# Designing an antibody Fv against a Nonomuraea winged helix-turn-helix regulator

The target, a winged helix-turn-helix transcriptional regulator from Nonomuraea (possibly one domain of it): MDIDPDGIRAPYLQLADTLRARIETGEFPPGRKVPSQTQLEEESGLSRNTVKKALDVLKSEGLLITAPGRGLFVTGPDNTSPT

The starting antibody Fv: VH: EVQLVQSGPELKKPGASVKVSCKASGYTFTFFAMNWVRQAPGQGLEWMGWINAMFDEPTYADDFKGRFVFSLDTSVSTAYLQISSLKAEDTAVYYCERQYPPDNWGQGTLVTVSS VL: DIQVTQSPSSLSASVGDRVTITCITSTDEVSVLNWYQQKPGKVPKLLISGATTLQPGVPSRFSGSGSGTDFTLTISSLQPEDVATYYCLQKPPDGWTFGQGTKVEIK

Predicted starting complex, target first:
């Protein structure tokens, strides 16, 4: 995962961009779980707070929703049909 | 094309109830949350909360916990706002709005509460 | 509790003037900040999403800037059709908060 901590764009926004792209390419269709916060910490090497901020961006955009006790699920347009 | 079509204007007396509908078309209803936004005459926009159509779970802003109830009928792709024990200060236009760009607002429903 | 303070509450400017509207949020928590235009009797229209992203069909005289807690909507050259009330919206994951609105008028 290619995060530039010295760039103009904050690391949590860079992680959010990566996750958004994975959702938009259909890796996680609506109704599917995304990787857990712990898995994202491991994949990115970013702190727990930074990963939480990235996930909060996607929730605010309407791409993720919390199902209590079940994790974070994708919402929004279905992008699983490549053309 | 995404459309949100709301029920027509309502004139009510204090103490009555009203149910505003918001019928969605042009997208998969359960994939998006639905916001409710209030605007009293001459006033600003006020977020009332949303309902998660995937899990049928409402979330209310603090000022709207109580007399305001969000619900769904997924078989007809329709969201509802019910307001009980109406007060004069509930007079407003009520909008539904789909939570995800592009910008998709219902046309608004005027609810007037007067003696 | 998240608060969004929008200023000024109203302004009056001449056609061609540069107009600046600000929103200050009570927290720097991550959120999407949007700008809306509402003309009398009309539904709100999204102008700017994510603080800086101009929506399709919105004239290029509109721009958004800022980050953290300080955000700005700029109209580089005010036109008569820009008479409206403008709202910012901070979209934290737990609930949304509109600014109080800025009414823009032509002198």

Binder residues carry H: for the heavy chain or L: for the light chain, and target residues have no prefix. Numbering runs sequentially along each chain. All structures and outcomes here come from computation, with no experimental measurement.

The light chain sits against a target helix around S60. The heavy chain covers the G62–L63 loop, a strand surface including I65 and F73, and the loops containing P30 and T75 to N79.

## The S60 helix and the P30 loop

The first variant changes Y to F at position H:27, which has no lasting target contact, and K to I at position L:91, which rests against S60 and hydrogen-bonds to it through the backbone. Predicted binding improves, and the pair becomes the working design. L:I91 keeps both interactions. Elsewhere, H:M54 gains F73 and H:Y100 gains G76, while H:F55 loses I65. Neither substituted position adds a contact, so the cause is unclear.

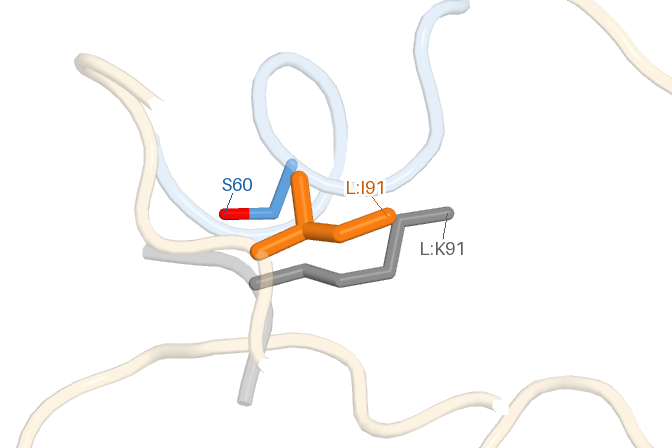
K to I at position L:91 beside S60, with the old side chain gray, the new one orange and target residues blue. The close-ups each come from a single predicted structure, whose polar contacts are dashed; the discussion ignores those that don't recur across predictions.

Next come F to M at position H:31 and P to N at position L:93. H:F31 lies against P30 and D78 and makes a backbone hydrogen bond with G76, while L:P93 meets D56 and K59. Relative to the working design, this variant is predicted to bind far worse. No reliable placement emerges, so its contacts are unknown. Losing proline's rigidity may loosen CDR-L3, though either substitution could be responsible.

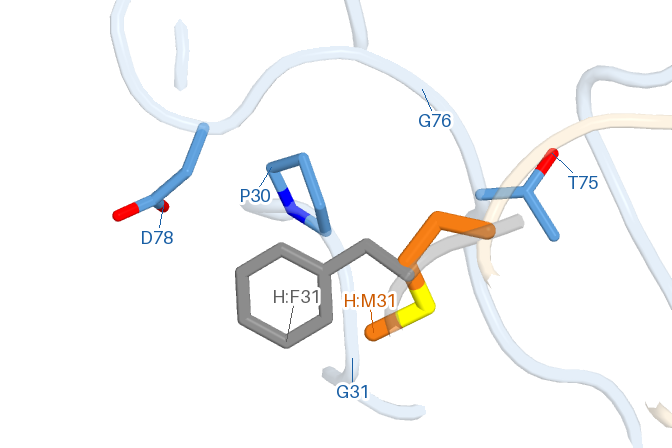
F to M at position H:31, near P30, G76 and D78.

Another variant strips the same ring away, with F to G at position H:31, and changes V to Y at position L:30, where valine touches K53, D56 and V57. The model suggests lower affinity. The binder shifts, H:G31 keeps only the G76 backbone bond, and L:Y30 merely grazes K52 and D56. Glycine probably leaves a gap at one site, while tyrosine may be too bulky at the other.

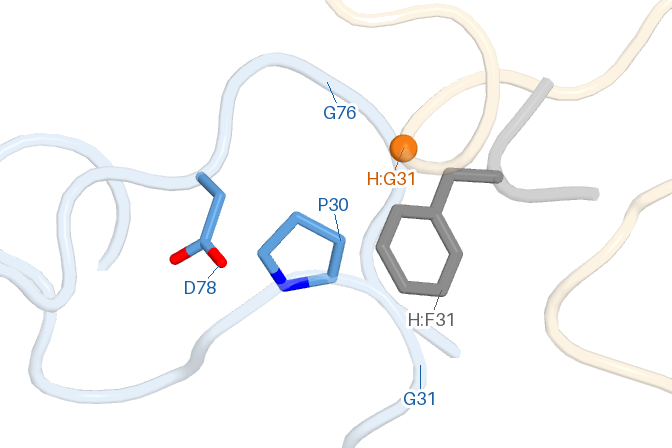
F to G at position H:31, near P30, G31, G76 and D78.

In CDR-L3, P to L at position 92 joins P to E at position 93. L:P92 only brushes S60, whereas L:P93 lies on D56 and K59. Together they yield a much looser predicted binder, with no dependable docking geometry. Removing both prolines may make the loop too flexible, and glutamate could be repelled by D56.

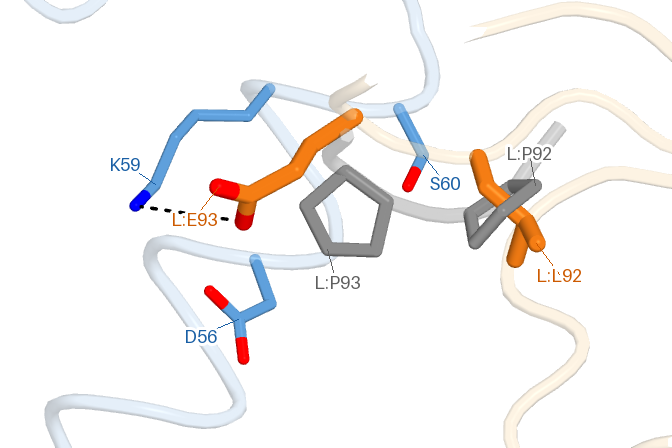
P to L at position L:92 and P to E at position L:93, by D56, K59 and S60.

## The strand surface and the D78 loop

F to D at position H:55 replaces a ring lying across A67, R70 and F73. It comes with I to V at position L:91, the S60 contact. Modelled engagement fades sharply. The binder docks differently, with H:D55 just reaching T66 and L:V91 touching S60 without the hydrogen bond. A small charged side chain is probably a poor replacement for a ring on this largely nonpolar patch.

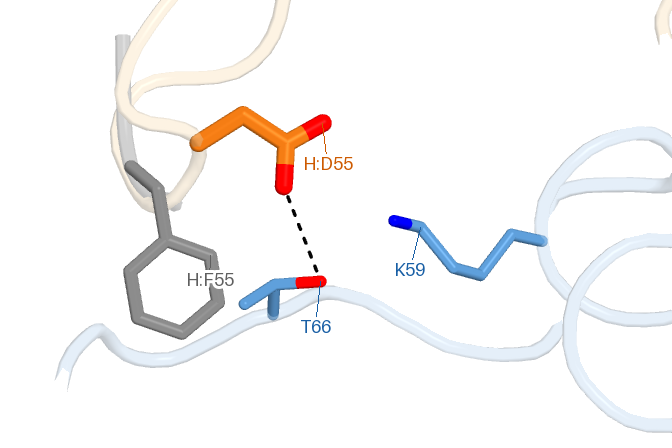
F to D at position H:55, with K59 and T66 drawn and the old binder overlaid on the new pose.

Three heavy-chain substitutions follow: F to R at position 32, A to Q at position 33 and Y to R at position 100. H:F32 touches G76 and P77, H:A33 skims I65, and H:Y100 covers L63, G76 and P77. Predicted binding improves, and all three enter the working design.

H:R32 forms a salt bridge with D78 and a hydrogen bond to the G76 backbone. H:Q33 settles against I65. H:R100 lies along G62 and L63 and hydrogen-bonds to T75, including its backbone. Nearby, H:V2 reaches D78 and H:G26 makes a backbone bond with N79. Arginine plausibly suits a loop offering an acid and exposed carbonyls, although the credit belongs to the trio.

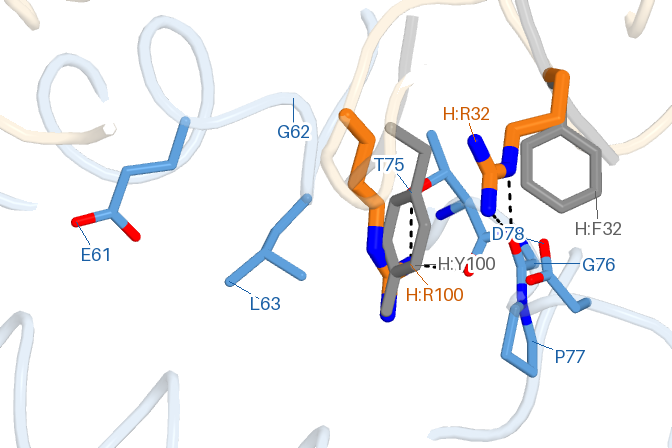
F to R at position H:32 and Y to R at position H:100, among G62, L63, T75, G76 and D78.

## CDR-L3 at S60

This variant restores lysine, with I to K at position L:91, and adds P to D at position L:92. The isoleucine leans on and bonds to S60, which the proline hardly reaches. The variant is predicted to bind worse than the working design. L:K91 keeps the backbone bond but loses the close packing, and L:D92 remains marginal. L:V30 also loses K53, D56 and V57, suggesting a poorer seat on the helix despite some new heavy-chain hydrogen bonds.

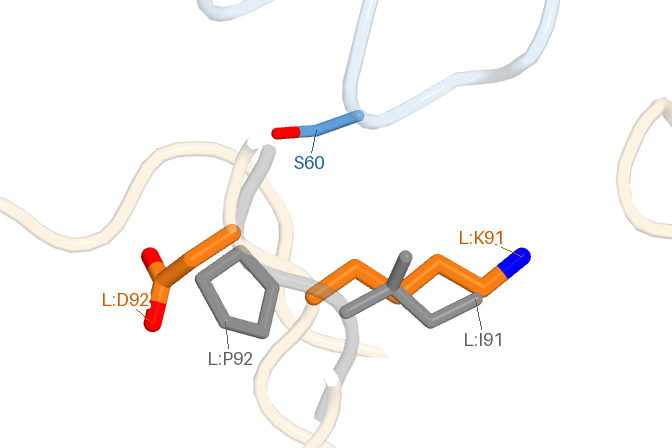
I to K at position L:91 and P to D at position L:92, beside S60.

## Around D78, G76 and P30

T to E at position H:28 is paired with R to H at position H:98. The threonine grazes N79, and the arginine forms a salt bridge with D78. The model suggests that affinity drops. H:H98 holds no lasting contact, H:E28 only brushes P77, and H:N52 loses a hydrogen bond to the T66 backbone. Removing a positive charge while adding a negative one probably works against the acidic D78.

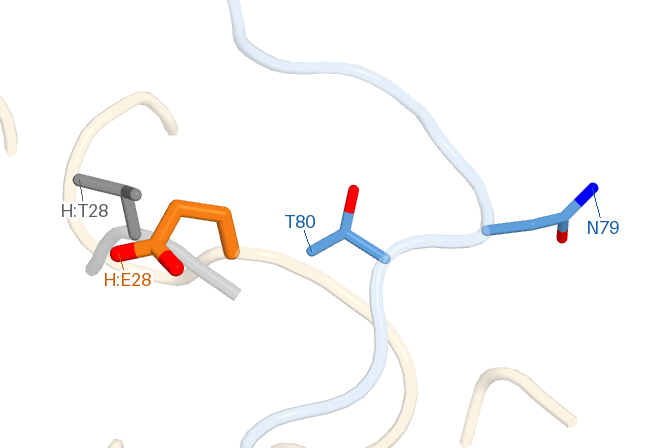
T to E at position H:28, near N79 and T80.

The next variant has three heavy-chain changes: T to L at position 28, R to I at position 32 and R to S at position 98. H:T28 is at the edge of N79, both arginines pair with D78, and H:R32 also bonds to G76. The result is a looser predicted binder. H:L28 touches D78 and H:I32 touches G76, but both salt bridges vanish, along with the bond from H:G26 to N79. Nonpolar contact seems not to replace charge pairing here.

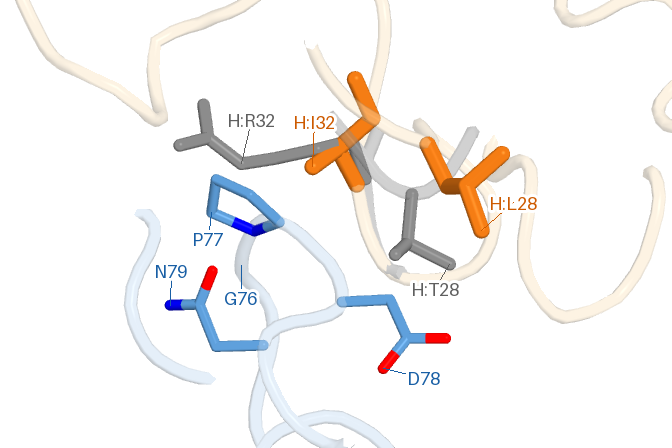
T to L at position H:28 and R to I at position H:32, along G76 to N79.

Two hydroxyls arrive with F to S at position H:31 and I to T at position L:91. The phenylalanine now covers P30, G31 and G76, and the isoleucine rests on S60. Engagement likely weakens in the model. Each new residue keeps its backbone bond and adds another hydrogen bond, H:S31 to G76 and L:T91 to S60, but both lose their packing. The extra bonds may not repay the lost nonpolar contact.

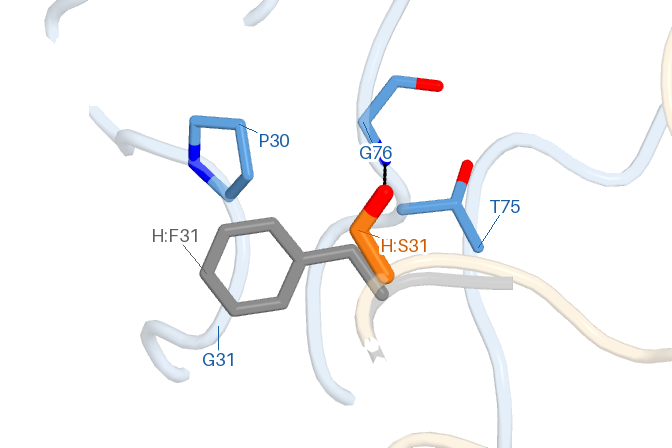
F to S at position H:31, near P30, G31, T75 and G76.

G to E at position H:26, Q to R at position H:33 and V to Y at position L:32 come together. They replace a backbone partner of N79, a contact with I65, and a contact with S60 and E61, respectively. Predicted binding suffers badly, and the model cannot place the binder with any assurance. All three side chains grow, so crowding is possible, but there are no contacts to confirm it.

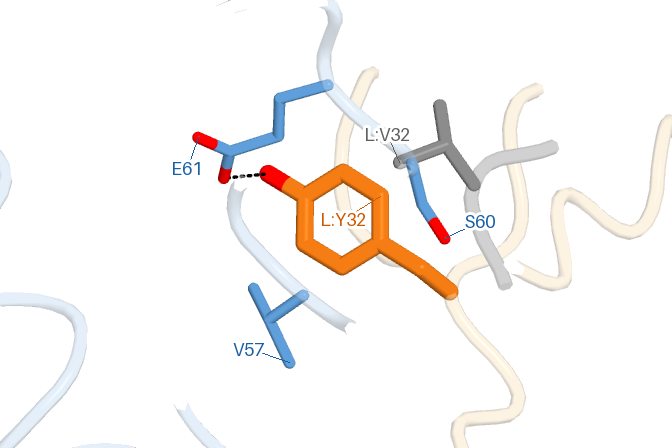
V to Y at position L:32, beside V57, S60 and E61.

F to L at position H:31 revisits the ring over P30, G31 and G76, alongside E to I at position L:29, which has no stable target contact. This variant is predicted to bind better, and it becomes the working design. H:L31 keeps P30, G76 and the backbone bond, while H:R100 gains a hydrogen bond to the G76 backbone. L:I29 stays clear of the target. Leucine may provide enough nonpolar bulk, and dropping a glutamate could ease repulsion from the helix's acids, but the two effects cannot be separated.

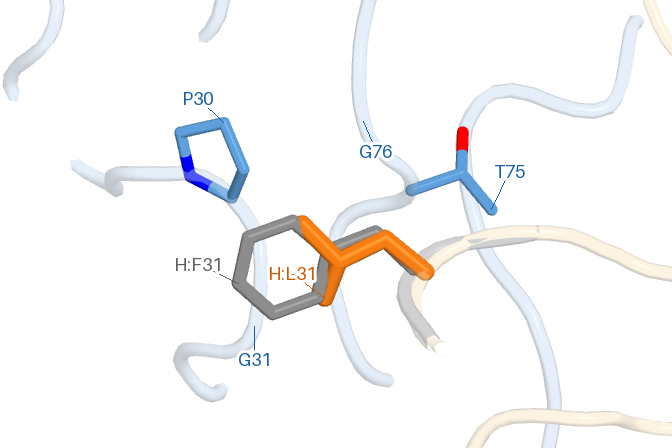
F to L at position H:31, near P30, G31, T75 and G76.

## T66 and the turn from S60 to L63

N to Y at position H:52 alters a residue bonded to the T66 backbone, and V to Q at position L:32 alters the contact with S60 and E61. The model suggests much lower affinity. H:Y52 keeps the bond and adds contact with T66 and P68. However, L:Q32 moves to D56, and L:V30 trades D56 and V57 for Y12. The disturbed fit on the helix may outweigh the added contact.

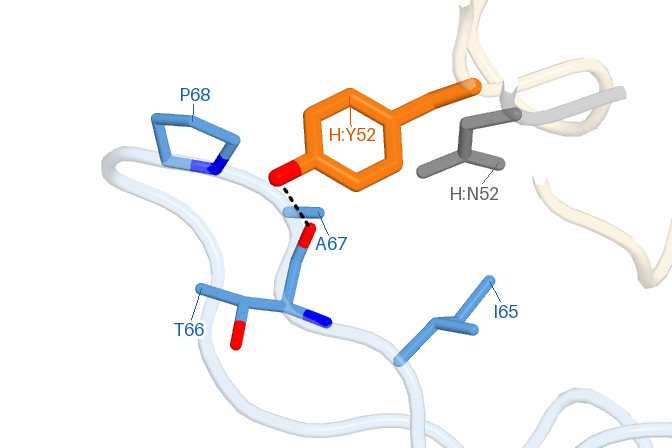
N to Y at position H:52, along I65, T66, A67 and P68.

Another variant combines R to L at position H:98, P to D at position H:101 and V to S at position L:32. The old residues pair with D78, skim E61, and rest on S60 and E61, respectively. The combination yields a far looser predicted binder. Neither H:L98 nor H:D101 holds a contact, and L:S32 scarcely reaches S60. Weakening the hold on both loop and helix probably explains the drop.

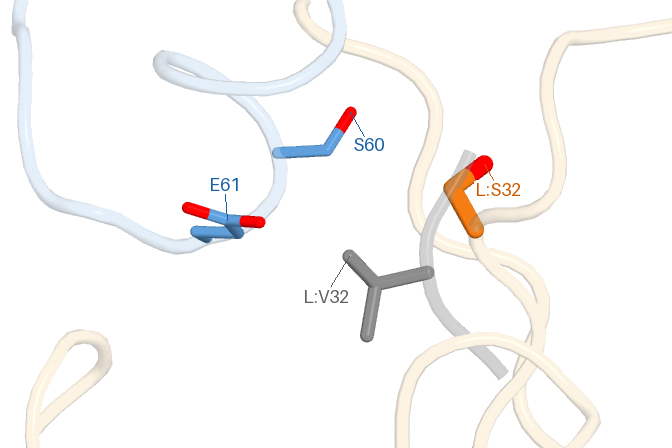
V to S at position L:32, beside S60 and E61.

In CDR-H3, Q to M at position 99 accompanies R to S at position 100. H:Q99 touches G62, while H:R100 spans G62 and L63 and bonds to T75 and G76. Modelled engagement falls steeply. H:M99 only grazes K59, H:S100 keeps G62 alone, and the light chain loses contacts with V57, S60 and E61. Serine is probably too short to bridge the two target loops.

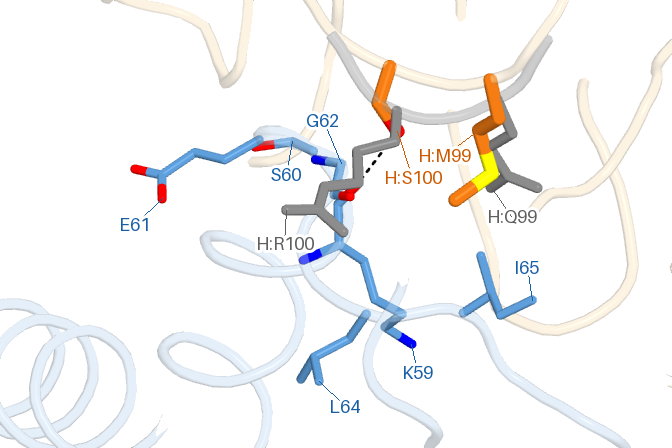
Q to M at position H:99 and R to S at position H:100, near K59 to G62, with the old binder overlaid on the new pose.

## What the target wants

The best design overall is the working design that gained H:L31 and L:I29: VH: EVQLVQSGPELKKPGASVKVSCKASGFTFTLRQMNWVRQAPGQGLEWMGWINAMFDEPTYADDFKGRFVFSLDTSVSTAYLQISSLKAEDTAVYYCERQRPPDNWGQGTLVTVSS VL: DIQVTQSPSSLSASVGDRVTITCITSTDIVSVLNWYQQKPGKVPKLLISGATTLQPGVPSRFSGSGSGTDFTLTISSLQPEDVATYYCLQIPPDGWTFGQGTKVEIK

It also carries H:F27, H:R32, H:Q33, H:R100 and L:I91. It is predicted to bind far better than the start, with moderate confidence in the modelled interface.

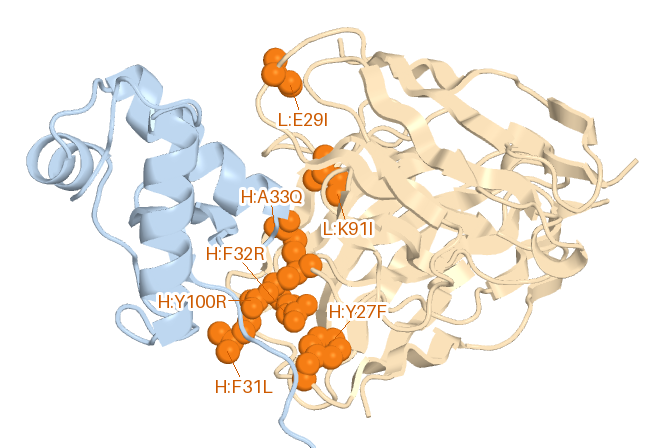
The final complex, with the target pale blue, the binder pale orange and side chains that differ from the start as orange spheres.

Every variant changes several residues, so preferences at single positions are inferences. At the T75 to N79 loop, the predictions favor long, positive hydrogen-bond donors: H:R32 and H:R98 for D78, and H:R100 for T75 and G76. They favor nonpolar cover elsewhere, with leucine at H:31 against P30 and phenylalanine at H:55 across A67, R70 and F73. H:Q33 and H:M54 cover I65, and H:N52 bonds to T66.

On the helix, they favor compact nonpolar residues: valines at L:30 and L:32, isoleucine at L:91 and proline at L:93. They argue against removing the arginines, shrinking H:31 to glycine or serine, putting an acid at H:55, replacing the CDR-L3 prolines, or making L:32 bulky or polar.